Interviewer: What surface of the target does the binder cover?

Designer: The target is a DUF1488 family protein from Lichenibacterium. The starting antibody Fv covers the helix at the end of the sequence, the short tail after it and part of a neighbouring helix, a surface that mixes hydrophobic and charged side chains.

Interviewer: Here is the target sequence: MPLKPTRLPAEEERFEVRFIMREGEEEVDCFVDESAIEDLDGGEDDALVERFGRHRALFEAIASWLHDEGEIPRVELHHVVQFRER

And here are the starting heavy and light chains: VH: QVQLVQSGAEVKKPGASVKVSCKASGYTSTTAVIHWVRQAPGQRLEWMGWIIPYFDVKRYSQKFQDRVTITRDTSTTTAYMELSSLRSEDTAVYYCALREFYFPGGYSDIWGQGTMVTVSS VL: DIVMTQSPDSLAVSLGERATINCKSSQSLYFPFFGKNFLAWYQQKPGQPPNLLIYWASKRASGVPDRFSGSGSGTDFTLTISSLQAEDVAVYYCHQDVKLPHTFGGGTKVEIK

This is the structural model for those sequences.
Amino acid sequence: MPLKPTRLPAEEERFEVRFIMREGEEEVDCFVDESAIEDLDGGEDDALVERFGRHRALFEAIASWLHDEGEIPRVELHHVVQFRER
Amino acid sequence: QVQLVQSGAEVKKPGASVKVSCKASGYTSTTAVIHWVRQAPGQRLEWMGWIIPYFDVKRYSQKFQDRVTITRDTSTTTAYMELSSLRSEDTAVYYCALREFYFPGGYSDIWGQGTMVTVSS
Amino acid sequence: DIVMTQSPDSLAVSLGERATINCKSSQSLYFPFFGKNFLAWYQQKPGQPPNLLIYWASKRASGVPDRFSGSGSGTDFTLTISSLQAEDVAVYYCHQDVKLPHTFGGGTKVEIK
């Protein structure tokens, strides 16, 4: 079942951002590591969660794609590359 | 700026293996993707697989998955494609191509010169 | 696999006239997140690797002359050479990279009439 976005705020953690998506009625933890965010957003003066937020839709699409493939929805830099090449 | 230089032509017998190299000269990024594509004489191009060399992440065409191995050597910025159990229908020019998606709206596509592999008894 | 069907197989056009090449895919090439059709056009001359002309259905690659244009969406795409030049004699391929395995069309040979 594909993951759906939520409006829940994302949270910055050490070297990653955690955000919540839904599978049906269940909440699913998703993550984006710092290197994936840095590849897309060079706003180094901003908090990691703000940089994530500017590209949230992309990371949500990738997380959903990983989930559909049976992977843990932890988005890493190589997943961003794979998503563009899929 | 980036150029891809492939190894020279090869003549092989059926049942042998061939390993083609693709060296990137010039700058490449951690997000660069090397694709392997072949073209038999008079035929369309056929995708074989790709590798993200920095991460050693790879995908293979299902058609070739049992016979193809794509590897890399990051110290020499070289990717390799090895095709085993060669048959006469594997006679083709083998290309590597470097592809990158640049945000906000670019696309880079650089091809090696091709490597002719001839399989004959 | 996404099947890419080109028409015509060959095309003879007078210098300075318009050449039109069609490509039809068995599935949509639209990638919703990027809002693009992942359809490319390549030119290939004998003994050379393919050369990228158009990507995302309509975007010209760097250094490609204005006479080359791409159009279409979904499953139906067109490459147009508005004024054929002698150096445009080549085989042209459409290509999709929206879904693995990436696939190419059968090619269209363009010749001077």

How should I read the positions and results?

Designer: Numbering runs sequentially along each chain, with no antibody numbering scheme. Binder residues are marked heavy or light. All structures and binding changes come from a model's assessment of each variant's interface, so they are computed rather than measured. Each round is made from, and compared with, the best design so far.

Interviewer: The opening round swaps light Val98 to Leu, in CDR-L3. What happens?

Designer: Predicted binding is essentially unchanged. Valine only grazes the target's Arg86, and leucine does the same, so the extra carbon seems to find nothing to hold. Valine stays.

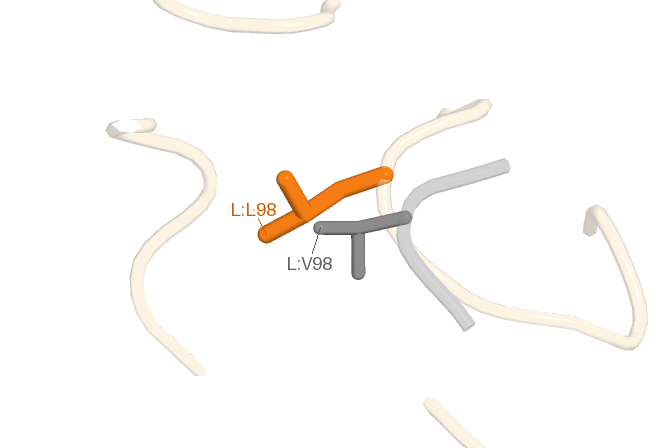
Light Val98 to Leu, with the old side chain gray and the new one orange; target residues, blue in these close-ups, are too distant to be drawn here. In every panel, a dashed line is a polar contact in that particular model; the text follows the consensus of the predictions, so the two can differ.

Interviewer: What about heavy Phe101 to Tyr, in CDR-H3?

Designer: That is predicted to be helpful, and it is carried forward. Phenylalanine rests against the target's Arg84. Tyrosine keeps that contact, reaches Val81 and Glu85, and hydrogen bonds to Glu85. The likely advantage is its hydroxyl, a good partner for a carboxylate. Other contacts shift too: heavy Trp50 gains a hydrogen bond to the Glu85 backbone, while heavy Arg59 loses one to the target's Gln82.

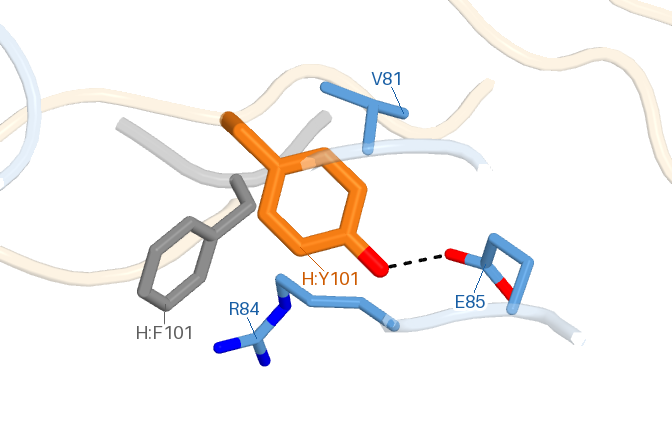
Heavy Phe101 to Tyr beside target Val81, Arg84 and Glu85, with the old binder laid onto the new pose.

Interviewer: And light Phe31 to Glu, in CDR-L1?

Designer: Predicted binding is improved, so glutamate joins the best design so far. The ring lies against the target's Phe83 and Arg86, whereas glutamate forms a salt bridge with Arg86. Pairing with that positive charge appears to be worth more than the lost packing, including some given up by heavy Tyr101 and Phe103.

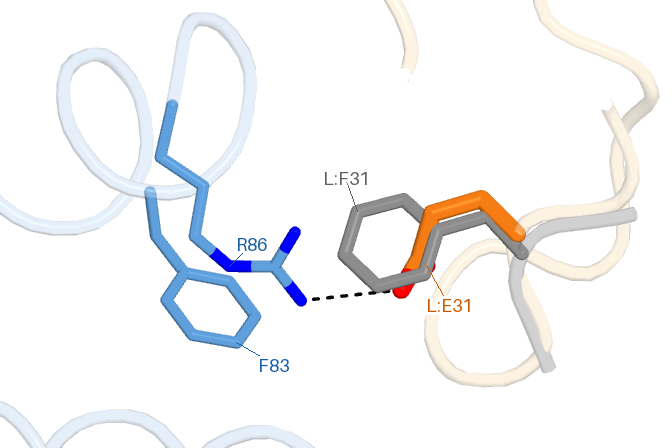
Light Phe31 to Glu, with target Phe83 and Arg86.

Interviewer: How does heavy Phe103 to Ile fare, in CDR-H3?

Designer: It is predicted to be harmful. Phenylalanine leans on the target's Asp39, and isoleucine meets Glu38 instead. A smaller, branched side chain may cover this edge of the site less well than a flat ring. Phenylalanine is kept.

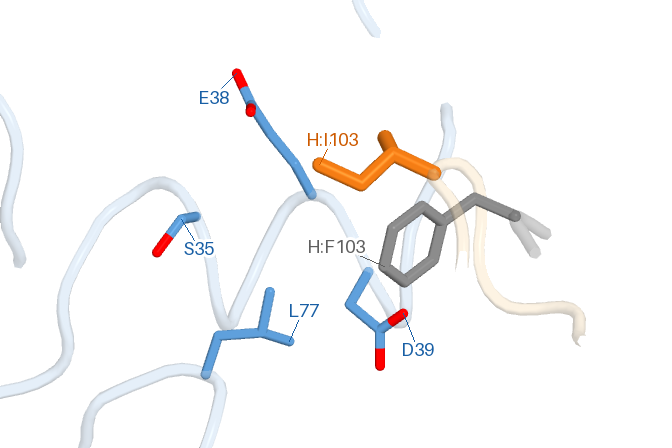
Heavy Phe103 to Ile, with target Ser35, Glu38, Asp39 and Leu77.

Interviewer: Suppose heavy Tyr101 goes back to Phe.

Designer: Predicted binding is greatly reduced. The ring still touches the target's Arg84, but the Val81 contact and the hydrogen bond to Glu85 disappear. These side chains differ only by the hydroxyl, which strengthens the case that it anchors the loop. Tyrosine remains.

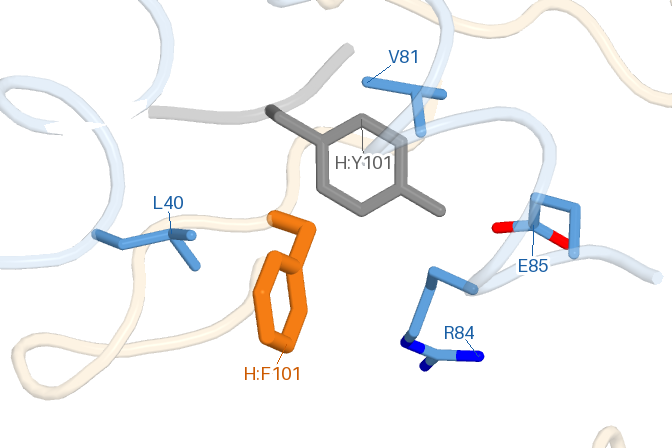
Heavy Tyr101 to Phe, with target Leu40, Val81, Arg84 and Glu85.

Interviewer: What does light Phe33 to Glu do, in CDR-L1?

Designer: The swap is predicted to be very harmful, and it is dropped. Phenylalanine sits on a hydrophobic patch formed by the target's Ala57, Leu58, Ala61 and Phe83. Glutamate reaches only Ala61 and Phe83, and probably pays for placing a charge there without a partner. The same chemical change suits light position 31, where an arginine can meet it.

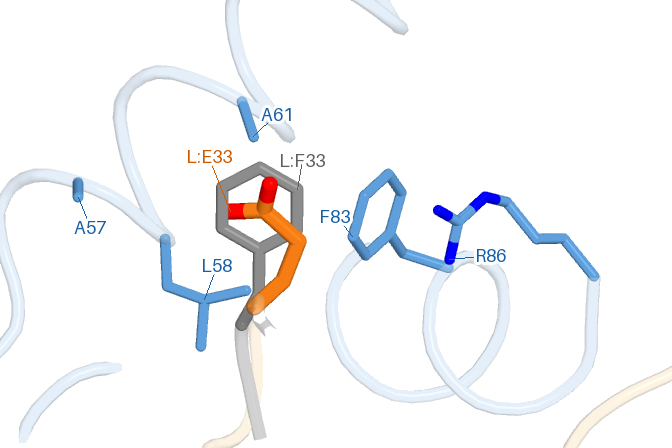
Light Phe33 to Glu, with target Ala57, Leu58, Ala61, Phe83 and Arg86.

Interviewer: Further along that loop, what of light Phe38 to Ile?

Designer: It reduces predicted binding. The ring lies against the target's Arg84, while isoleucine makes no lasting contact with the target. An aromatic face can accommodate arginine's long side chain and flat charged tip, which isoleucine probably cannot reach. Phenylalanine stays.

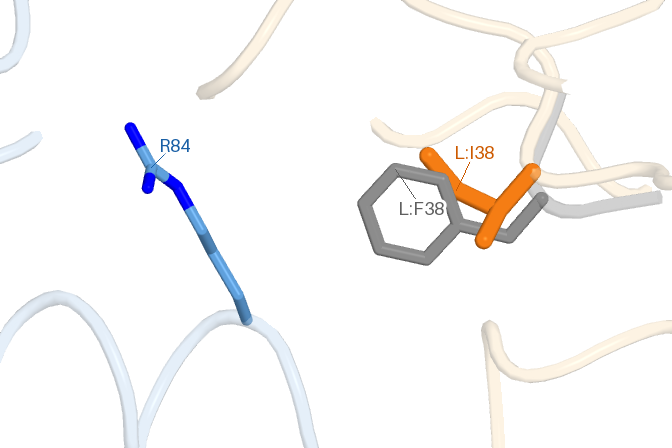
Light Phe38 to Ile, with target Arg84.

Interviewer: And light Phe34 to Leu, also in CDR-L1?

Designer: That is predicted to be harmful, so it is set aside. Phenylalanine spans the target's Leu58, Val80, Phe83 and Arg84. Leucine holds on to Leu58 and Arg84 but loses Val80 and Phe83. Being hydrophobic seems insufficient here without the breadth of a ring.

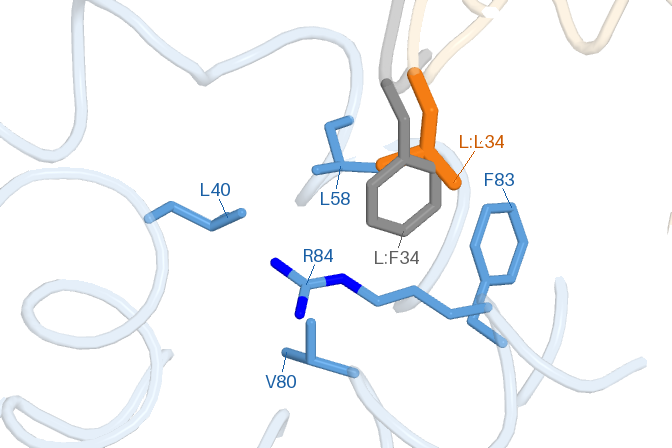
Light Phe34 to Leu, with target Leu40, Leu58, Val80, Phe83 and Arg84.

Interviewer: Back in CDR-H3, how about heavy Pro104 to Gln?

Designer: Predicted binding improves, and the swap is kept. Proline only brushes the target's Asp39, but glutamine makes a backbone-to-backbone hydrogen bond with it. Proline has no amide hydrogen to donate and restricts the loop's shape, so the gain may owe more to freeing the backbone than to glutamine's side chain. It comes despite light Phe34 losing touch with the target's Val80.

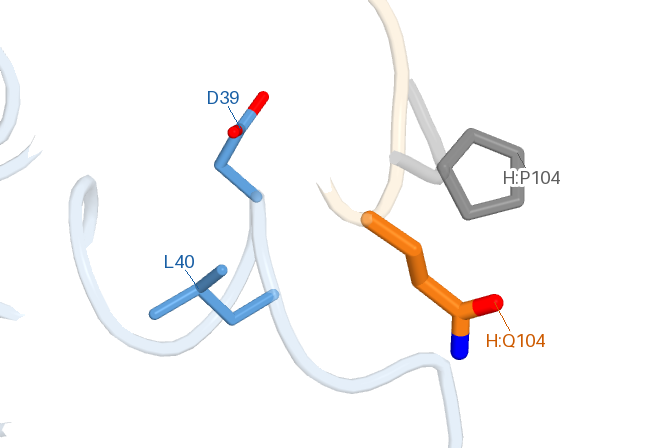
Heavy Pro104 to Gln, with target Asp39 and Leu40.

Interviewer: What happens with light Val98 to His?

Designer: Histidine is predicted to be harmful, and valine stays. Both are at the very fringe of the target's Arg86, as leucine is, so the contacts do not explain the difference.

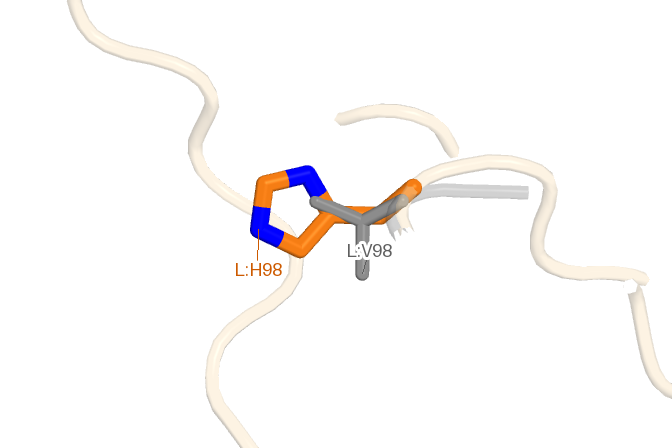
Light Val98 to His, with no target residue near enough to be drawn.

Interviewer: And next door, light Asp97 to Glu?

Designer: Predicted binding is reduced, so aspartate is retained. Either acid forms a salt bridge with the target's Arg84 while sitting near the like charge of Glu85, and light Phe34 even regains Val80. The contacts offer no clear cause, though the longer side chain may fit less comfortably between those charges.

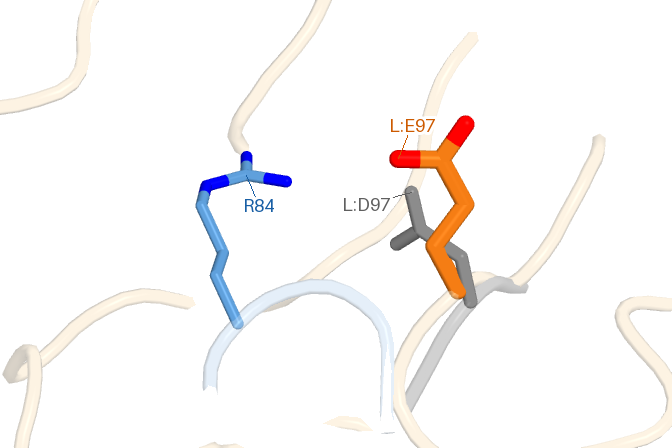
Light Asp97 to Glu, with target Arg84.

Interviewer: What about heavy Tyr107 to Ser, in CDR-H3?

Designer: It is predicted to be harmful and is not kept. Tyrosine only skims the target's Arg84, and serine has no stable contact. Elsewhere, heavy His35 loses its hydrogen bond to the target's Glu85, and heavy Gln104 loses its backbone bond to Asp39, although heavy Phe103 and Gln104 pick up new packing. That suggests tyrosine helps position its neighbours.

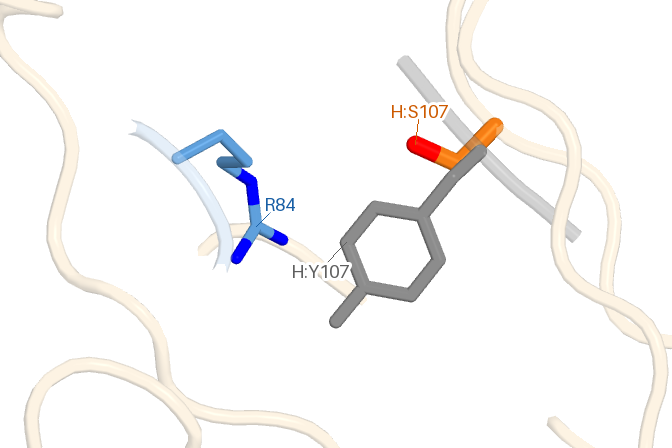
Heavy Tyr107 to Ser, with target Arg84.

Interviewer: How do heavy Tyr101 to Phe and light Asp97 to Glu fare together?

Designer: Predicted binding is sharply reduced, and neither is adopted. Heavy Phe101 keeps only the target's Arg84, losing Val81 and Glu85, and heavy His35 also loses its bond to Glu85. Light Glu97 now makes only a glancing contact with Arg84, with no salt bridge. Each swap is predicted to be harmful alone in earlier rounds, so both may contribute.

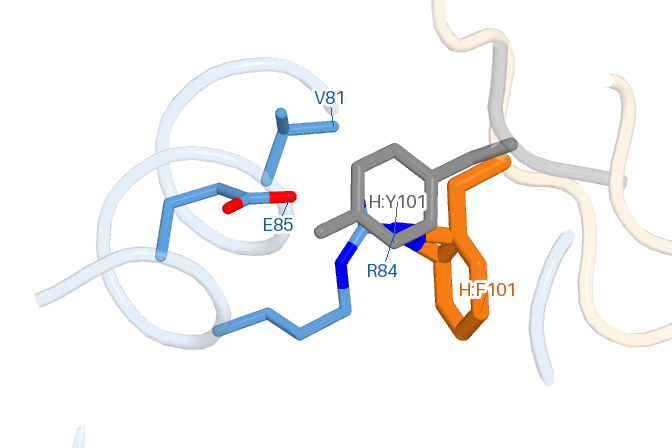
Heavy Tyr101 to Phe, with target Val81, Arg84 and Glu85.

Interviewer: And heavy Tyr107 to Ile?

Designer: That is predicted to be strongly harmful, so tyrosine stays. Isoleucine loses the faint contact with the target's Arg84, and heavy Tyr101 loses both Val81 and its hydrogen bond to Glu85. With a small polar residue and a branched hydrophobic one each disturbing hydrogen bonds elsewhere, the inference is that Tyr107 supports the loop's shape.

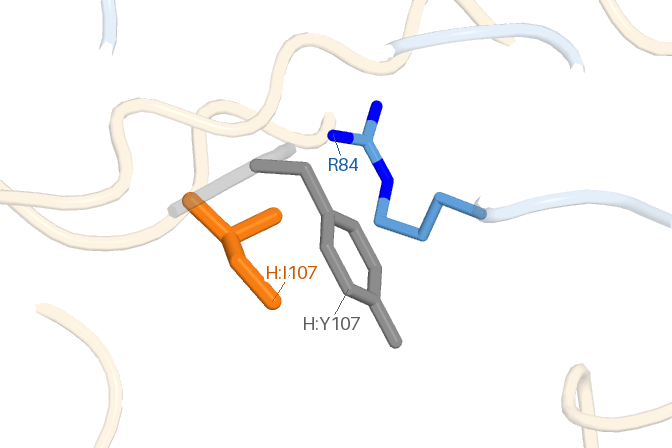
Heavy Tyr107 to Ile, with target Arg84.

Interviewer: What comes of light Phe34 to Trp?

Designer: It is predicted to be harmless, with no clear gain, so phenylalanine is kept. Both rings contact the target's Leu58, Phe83 and Arg84. Taken with the leucine result, this suggests the site favors an aromatic side chain and tolerates a larger one.

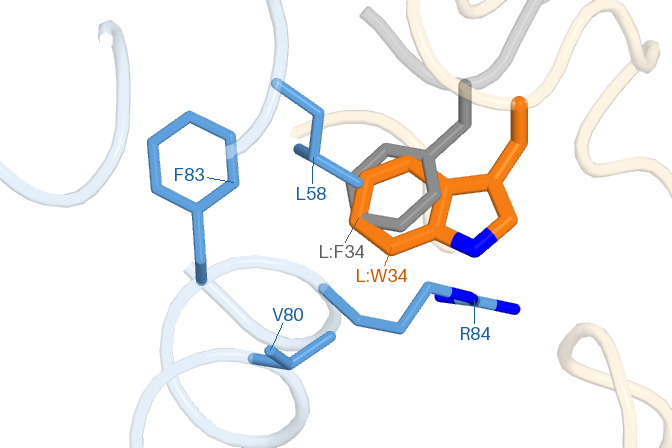
Light Phe34 to Trp, with target Leu58, Val80, Phe83 and Arg84.

Interviewer: What about heavy Asp109 to Thr, in CDR-H3, together with light Phe33 to Tyr?

Designer: The pair is predicted to be helpful, and both are carried forward. Neither residue at heavy 109 makes a lasting target contact. Light Tyr33 covers the target's Ala57, Leu58, Ala61 and Phe83, just as phenylalanine does. The gains lie elsewhere: heavy Val33 meets the target's Glu85, and heavy Gln104 rests against Leu40 and hydrogen bonds to its backbone. The loops may settle differently, but neither swap appears alone, so neither can take the credit.

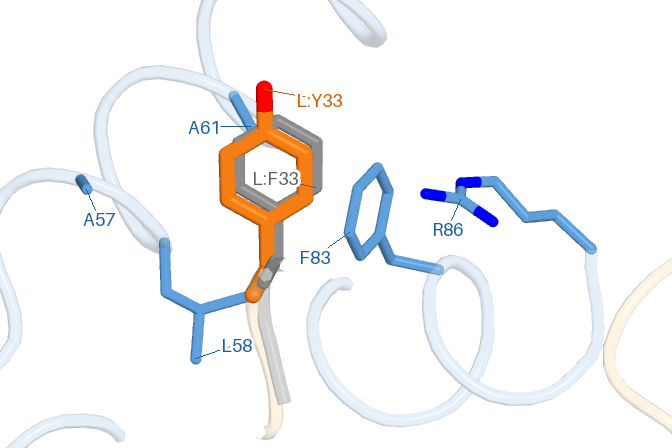
Light Phe33 to Tyr, with target Ala57, Leu58, Ala61, Phe83 and Arg86.

Interviewer: Which design is best overall?

Designer: That one, with heavy Tyr101, Gln104 and Thr109, and light Glu31 and Tyr33. Its predicted binding is greatly improved over the start, and the modelled interface is confident.

Its chains are: VH: QVQLVQSGAEVKKPGASVKVSCKASGYTSTTAVIHWVRQAPGQRLEWMGWIIPYFDVKRYSQKFQDRVTITRDTSTTTAYMELSSLRSEDTAVYYCALREYYFQGGYSTIWGQGTMVTVSS VL: DIVMTQSPDSLAVSLGERATINCKSSQSLYEPYFGKNFLAWYQQKPGQPPNLLIYWASKRASGVPDRFSGSGSGTDFTLTISSLQAEDVAVYYCHQDVKLPHTFGGGTKVEIK

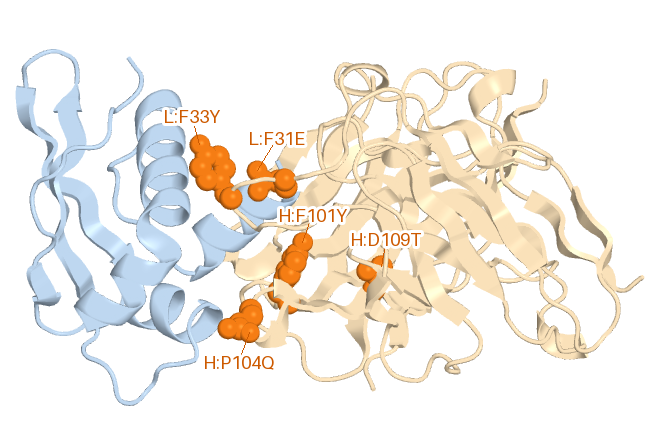
The whole final complex, with the target pale blue, the binder pale orange and the side chains that differ from the start as orange spheres.

Interviewer: So what does this target want from a binder?

Designer: The predictions favor a distinct partner for each of the target's Arg84, Glu85 and Arg86. Arg84 takes a salt bridge from light Asp97 and a ring at light 38. Glu85 takes hydrogen bonds from heavy Tyr101 and His35 and a salt bridge from heavy Arg99, with heavy Trp50 and light His102 bonding to its backbone. Arg86 suits an acid at light 31.

The hydrophobic patch around the target's Leu58 and Phe83 favors aromatic rings at light 33 and 34. Near the target's Asp39 and Leu40, the preference is for a ring at heavy 103 and a residue at heavy 104 whose backbone can hydrogen bond. Heavy Tyr107 appears worth keeping despite its slight direct contact.

The predictions argue against removing the hydroxyl of heavy Tyr101, putting an acid on the hydrophobic patch, lengthening light Asp97, placing histidine at light 98, or trading these rings for smaller side chains.